# Reading a minibinder's interface with sigma-70, swap by swap

The target was sigma-70 region 2 from Eubacteriales, from the family of factors that guide bacterial RNA polymerase to promoters. The site was a mostly helical surface mixing charged and hydrophobic side chains.

Target sequence: MQSVEEQQILQILCRDPQKGLTEILDRYGGTLQAVIRRILHDPRDVEECIADVLVQCWRKAQSLQTQRTSLKGWLIVTARNKAIDRYRQLKREPTDPLPEDFERIVKEWENPDRSEAEELMAELVEEMEPPDREIFIRRYYGLESGREIGLALHMEEHAVNVRLSRGRARLKQKFLQRFGKEKRP

Starting minibinder: SDLRELFRALLSLPPSRLKVLLLYEVVMLAASPEDKREFFEAFKEAFEQSGGRDDPRLRYYYRRAKEEAAR

Folding the sequences together gives this model.
Amino acid sequence: MQSVEEQQILQILCRDPQKGLTEILDRYGGTLQAVIRRILHDPRDVEECIADVLVQCWRKAQSLQTQRTSLKGWLIVTARNKAIDRYRQLKREPTDPLPEDFERIVKEWENPDRSEAEELMAELVEEMEPPDREIFIRRYYGLESGREIGLALHMEEHAVNVRLSRGRARLKQKFLQRFGKEKRP
Amino acid sequence: SDLRELFRALLSLPPSRLKVLLLYEVVMLAASPEDKREFFEAFKEAFEQSGGRDDPRLRYYYRRAKEEAAR
Repeated sequence: MQSVEEQQILQILCRDPQKGLTEILDRYGGTLQAVIRRILHDPRDVEECIADVLVQCWRKAQSLQTQRTSLKGWLIVTARNKAIDRYRQLKREPTDPLPEDFERIVKEWENPDRSEAEELMAELVEEMEPPDREIFIRRYYGLESGREIGLALHMEEHAVNVRLSRGRARLKQKFLQRFGKEKRP
Repeated sequence: SDLRELFRALLSLPPSRLKVLLLYEVVMLAASPEDKREFFEAFKEAFEQSGGRDDPRLRYYYRRAKEEAAR
């Protein structure tokens, strides 16, 4: 049931999106973070979900107002659904069975105490030669499949998957060398 | 409402990772090639102002927005 307060927020969002989006963040931002964090652990994933929810709220503002839909209820359901969709993308298997090392690397990247290690991995990816750099950025940060990457880069899916497999081995080798630098003679 | 109104509203936000992400959505929603290019230029400026070059997640969004604006 839409309250008078929610009606006012939606009217503001339609007329003055900056003020409306600010009001939504002030009133519901903590709730949205809490809902999303139950599903997604990386703060960057949470923020990216919130951005998506805010734009969808703006797109739906007129409809929500006209249909008198609960704004808070709609925001919670939408945030939960977006977080679930993102979670599923994060857990999506490659199109071909990839080495078990890939799964371990991804799991290590999700470790909350790994921010320094994550930064090193990102640096190593940026040092890769084309087309591997773009392939890895799309796979790891865009969650695109080998097929989607192949379509985007005009490459056969098999060739993308071969480069992913070989590039993971190279990245692992370089990562261990730099991350364990003090340990190596 | 009108996507251009949202775009103008987002331009007035201070630099932040959220501003970059919101402008990304506006680029992806734009209907005309002219709007896509205009919105991309604002996105690019926000990306640079927020230190996006040092954020690999934002680098991905930059490449996607650039691709979209080039269509």

All structures and effects on binding were computed, not measured. Each mutant carried swaps in the binder and was compared with the running best, initially the starting design.

## 1. Arg57Gly

The first swap was Arg57Gly, and predicted binding worsened sharply. In helix 4, Arg57 had formed salt bridges with the target's Asp42, Asp45 and Glu48. Glycine kept no steady contact, and the binder shifted. Losing the whole side chain, along with glycine's tendency to loosen helices, probably explained the drop.

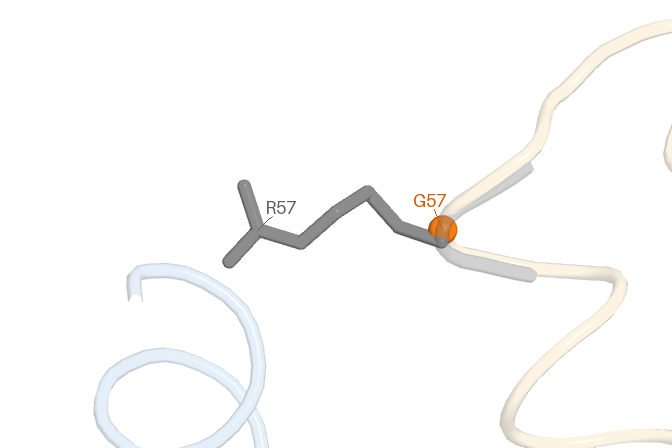
Arg57Gly, with the old binder laid onto the new pose, the old side chain gray and the new residue orange; target residues, blue in these close-ups, are too distant to appear. In every panel, a dashed line is a polar contact in that particular model; the text follows the consensus of the predictions, so the two can differ.

## 2. Tyr61Asn

On this prediction, Tyr61Asn made binding weaker. Tyr61, in helix 4, had leaned on the target's Glu48 and hydrogen-bonded to it. Asparagine made no lasting contact, presumably being too short to reach.

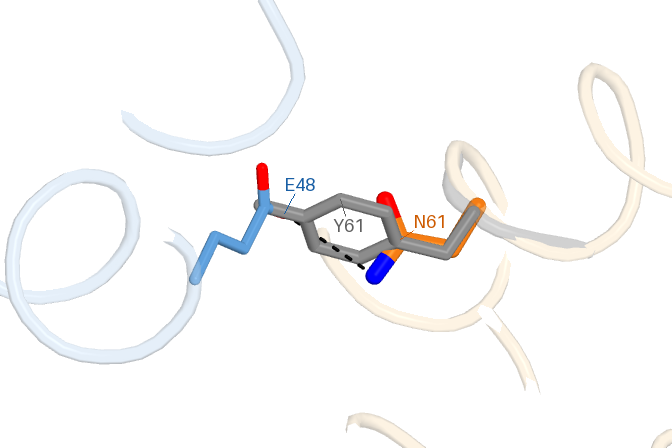
Tyr61Asn and the target's Glu48, with the old binder laid onto the new pose.

## 3. Glu25Asn

With Glu25Asn, the binder was expected to bind more avidly. Glu25, in helix 2, had put a negative charge beside the target's Asp52. Asparagine hydrogen-bonded to that aspartate and still rested on the target's Val55. The new bond, or simply the shorter side chain, may have suited this spot. The mutant became the running best.

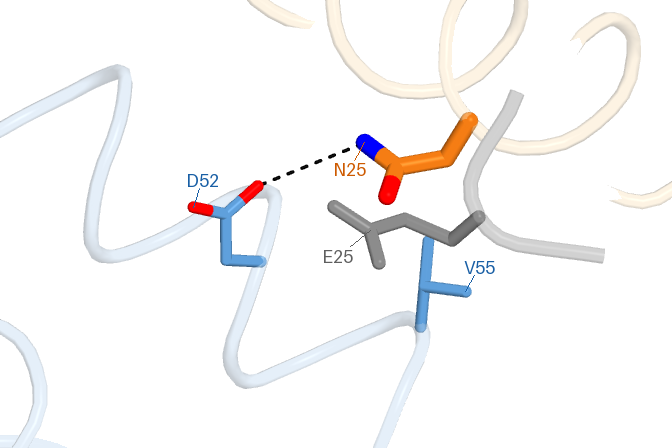
Glu25Asn with the target's Asp52 and Val55.

## 4. Leu18Val

With Leu18Val present, the modelled hold loosened greatly. From helix 2, Leu18 had nestled against the target's Leu25, Glu47 and Ala51, with a backbone hydrogen bond to Glu47. Valine kept only the packing against Glu47, suggesting that this hydrophobic patch needed leucine's reach.

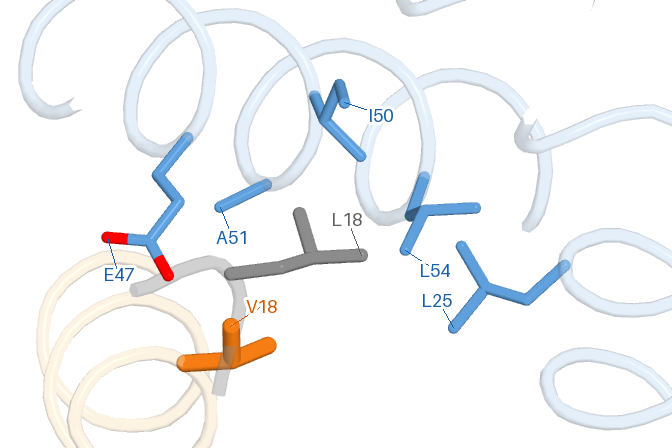
Leu18Val among the target's Leu25, Glu47, Ile50, Ala51 and Leu54.

## 5. Leu10Met, Ser12Tyr, Leu21Val, Arg53Asn

Next came Leu10Met, Ser12Tyr, Leu21Val and Arg53Asn, and predicted binding fell steeply. In helix 1, Tyr12 replaced a hydrogen bond to the target's Gln18 with packing. In helix 2, Val21 lost leucine's contact with the target's Glu47. Positions 10 and 53 had only grazed the target. No single swap could be blamed.

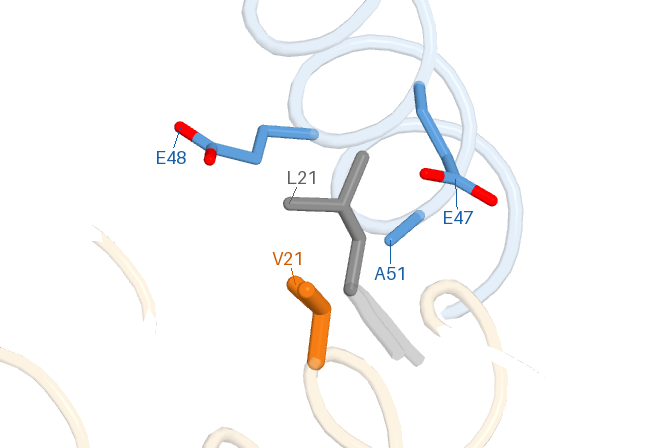
Leu21Val with the target's Glu47, Glu48 and Ala51.

## 6. Leu3Met, Ala9Val, Arg17Gln, Asp54Leu

Leu3Met, Ala9Val, Arg17Gln and Asp54Leu together made computed binding far weaker, leaving no reliable pose. In helix 2, Arg17 had paired with the target's Glu47 and Glu48, salt bridges that neutral glutamine cannot form. That was a plausible cause, but the other swaps, including two at helix 1 contacts, could have contributed.

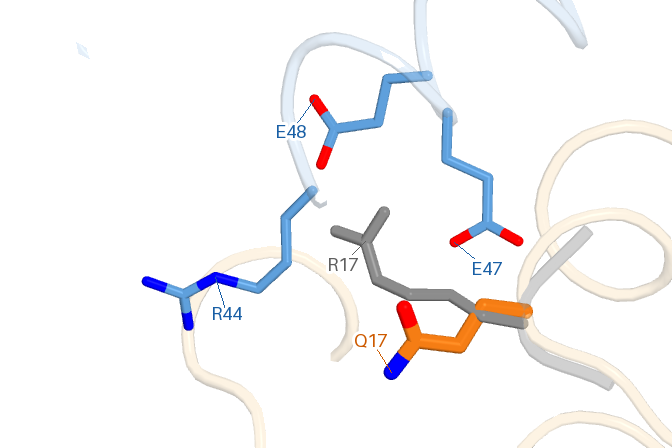
Arg17Gln laid onto the earlier design's pose, near the target's Arg44, Glu47 and Glu48.

## 7. Leu21Phe

With Leu21Phe, the binder was predicted to bind less avidly. The ring still lay against the target's Glu47 and Glu48 but lost Ala51, and the binder's Arg17 lost its salt bridge to Glu48. The bulkier side chain may have fitted poorly and disturbed its neighbor.

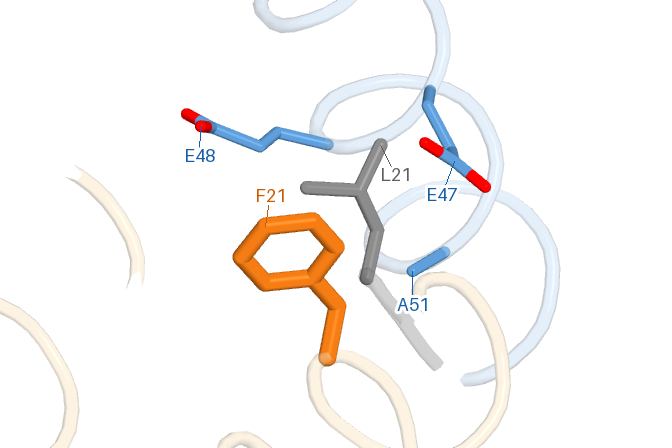
Leu21Phe with the target's Glu47, Glu48 and Ala51.

## 8. Leu22Lys

Once Leu22Lys was present, the predicted hold slackened drastically, and the binder could not be placed with confidence. Leu22, in helix 2, had sat against the target's Ala51 and Leu54. Burying a charge on that greasy surface was probably too costly.

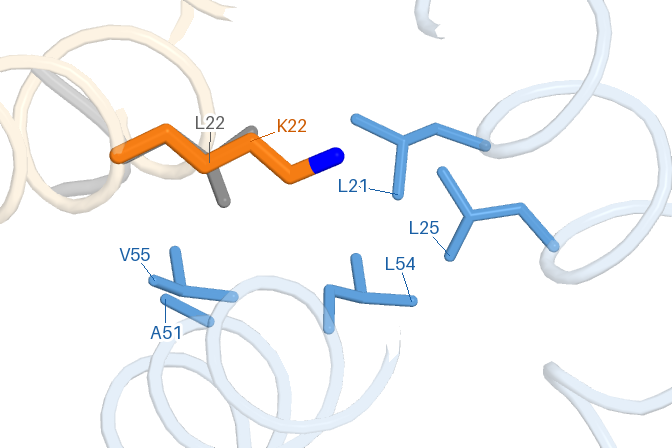
Leu22Lys laid onto the earlier design's pose, among the target's Leu21, Leu25, Ala51, Leu54 and Val55.

## 9. Asp2Lys, Ala9Gly, Leu21Asp, Arg57Gln

This mutant combined Asp2Lys, Ala9Gly, Leu21Asp and Arg57Gln, and modelled binding worsened badly, with no dependable pose. Asp21 put an acid where leucine had met the target's Glu47 and Glu48, inviting repulsion. Gln57 also removed the charge that had paired with the target's Asp42 and Asp45. The effects could not be separated.

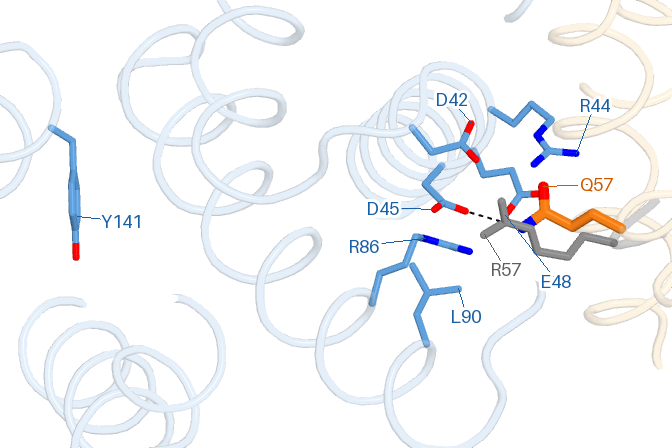
Arg57Gln with the target's Asp42, Arg44, Asp45, Glu48, Arg86, Leu90 and Tyr141.

## 10. Glu5Ile, Ala9Arg, Pro56Ser, Arg59Met

By this prediction, Glu5Ile, Ala9Arg, Pro56Ser and Arg59Met made binding much weaker. Helix 1 gained contacts: Ile5 met the target's Pro17, and Arg9 formed a salt bridge with its Asp16. But the binder shifted, Ser56 lost proline's contact with the target's Tyr141, and the binder's Tyr60 left Ile137, Tyr141 and Gly142. The losses along helix 4 apparently outweighed the gains.

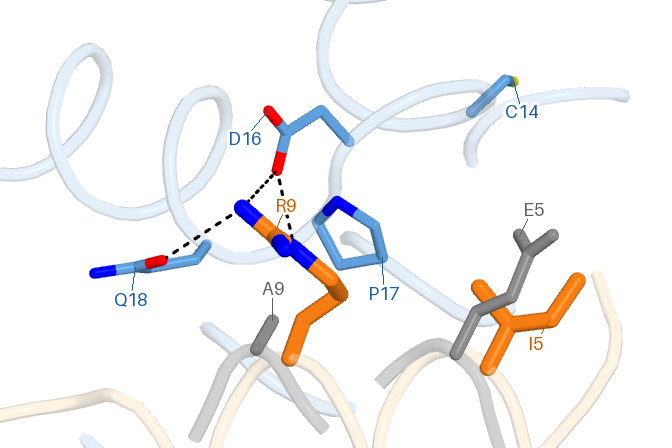
Ala9Arg and Glu5Ile with the target's Cys14, Asp16, Pro17 and Gln18.

## 11. Tyr61Lys

With Tyr61Lys, the binder was expected to grip more firmly. Lysine still lay against the target's Glu48 and turned tyrosine's hydrogen bond into a salt bridge. It seemed to offer both the reach that asparagine had lacked and a complementary charge. This became the running best.

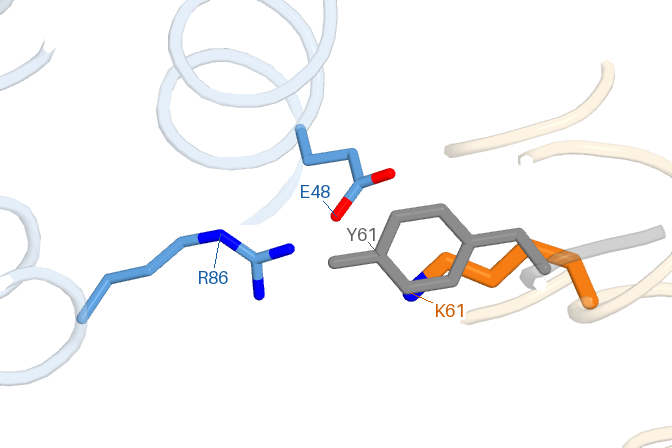
Tyr61Lys with the target's Glu48 and Arg86.

## 12. Ser1Met, Ala9Gly, Leu10Val, Ser12Ala

With Ser1Met, Ala9Gly, Leu10Val and Ser12Ala in place, the modelled hold tightened. At the binder's N-terminus, serine had touched the target's Trp58, whereas methionine also reached Cys14 and Gln62. Ala12 settled against the target's Gln18 with a backbone hydrogen bond, while Gly9 and Val10 made only glancing contact. Broader packing may have helped, but the credit belonged to the set, which was carried forward into the running best.

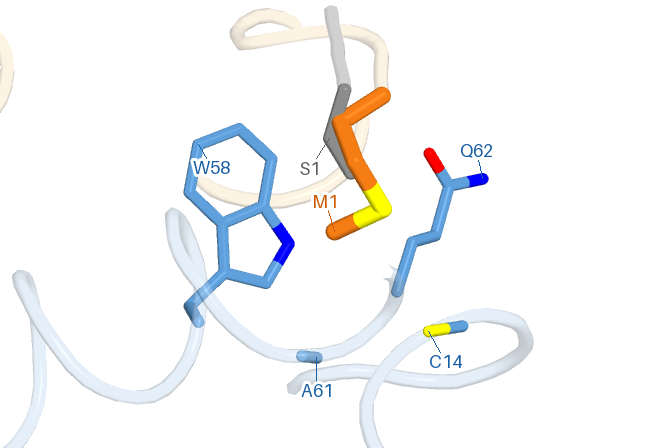
Ser1Met with the target's Cys14, Trp58, Ala61 and Gln62.

## 13. Leu21Phe, Leu29Phe, Tyr60Val, Arg64Ser

Here the swaps were Leu21Phe, Leu29Phe, Tyr60Val and Arg64Ser, and predicted binding declined. Phe29 added contact with the target's Val55, but the pose moved and neither Val60 nor Ser64 engaged steadily. Tyr60 had covered the target's Ile137, Arg138, Tyr141 and Gly142, and both it and Arg64 had bonded to Glu144. Those losses likely mattered, though Leu21Phe had already been unfavorable alone.

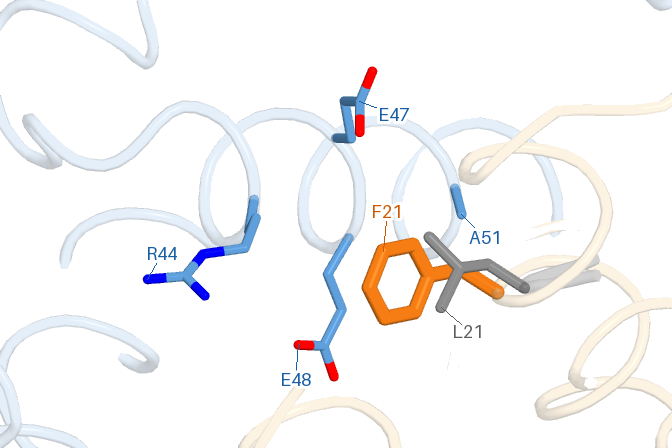
Leu21Phe with the target's Arg44, Glu47, Glu48 and Ala51.

## 14. Glu5Thr, Asn25Asp, Arg53Lys, Arg57Gln

In the computed complex, Glu5Thr, Asn25Asp, Arg53Lys and Arg57Gln left binding about the same. Thr5 settled onto the target's Pro17, while Asp25 brought a negative charge back beside its Asp52. Gln57 gave up the salt bridges but hydrogen-bonded to the target's Asp45 and still rested on Arg44. Unless the swaps offset each other, position 57 could manage without a charge, and repulsion alone had not been Glu25's problem. The running best stayed.

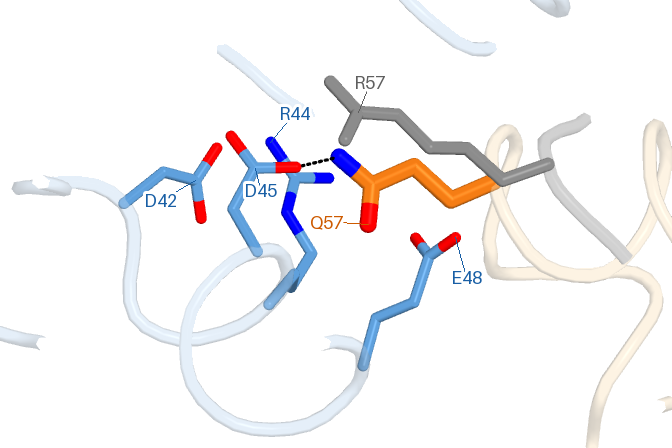
Arg57Gln with the target's Asp42, Arg44, Asp45 and Glu48.

## 15. Asp2Leu

With Asp2Leu, the binder was predicted to bind much as before. Both side chains only brushed the target's Trp58 from the N-terminal loop, so their chemistry probably mattered little. The swap was not kept.

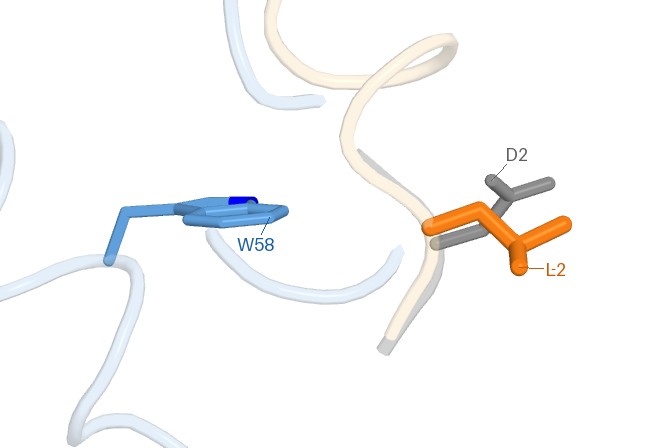
Asp2Leu beside the target's Trp58.

## 16. Leu3Lys

With Leu3Lys present, the modelled hold stayed about level. Lysine lay against the target's Trp58 as leucine had, its aliphatic stem perhaps standing in for the old side chain. The running best was unchanged.

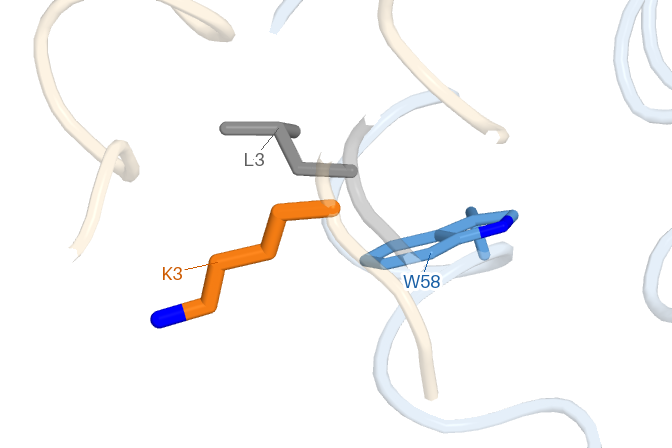
Leu3Lys beside the target's Trp58.

## The overall best

Mutant 12 was the best design, carrying Ser1Met, Ala9Gly, Leu10Val, Ser12Ala, Glu25Asn and Tyr61Lys. Its predicted binding was far better than the starting design's, with a confidently modelled interface.

Final sequence: MDLRELFRGVLALPPSRLKVLLLYNVVMLAASPEDKREFFEAFKEAFEQSGGRDDPRLRYKYRRAKEEAAR

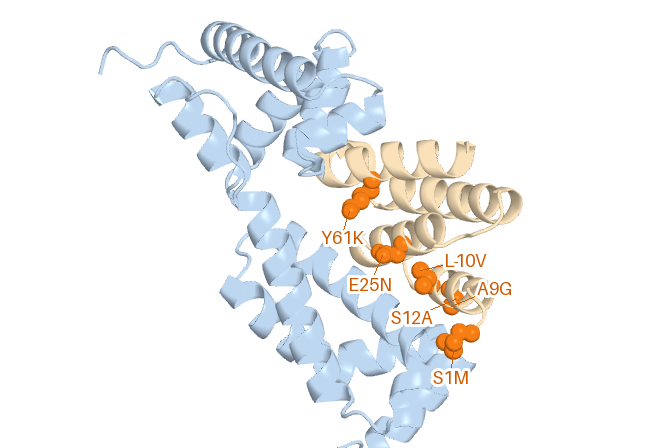
The whole final complex, with the target pale blue, the binder pale orange and side chains that differ from the start as orange spheres.

## What this target wants

In helix 2, the predictions favored leucines at binder positions 18 and 22, against the target's Leu25, Ala51 and Leu54, and another at 21. Around the target's acidic stretch, they favored asparagine at 25 for Asp52, lysine at 61 for Glu48, and a long polar side chain at 57, either arginine or perhaps glutamine.

With less certainty, since these changed only in groups, they favored keeping Arg17 near the target's Glu47, Pro56 and Tyr60 against its Tyr141, and Arg64 near its Glu144. Met1 by the target's Trp58 and Ala12 by its Gln18 came with a favorable set, while binder positions 2 and 3 each tolerated a very different side chain.

The predictions argued against a shorter side chain at binder position 18, a bulky ring at 21, a buried charge at 22, glycine at 57, and anything at 61 too short to reach the target's Glu48.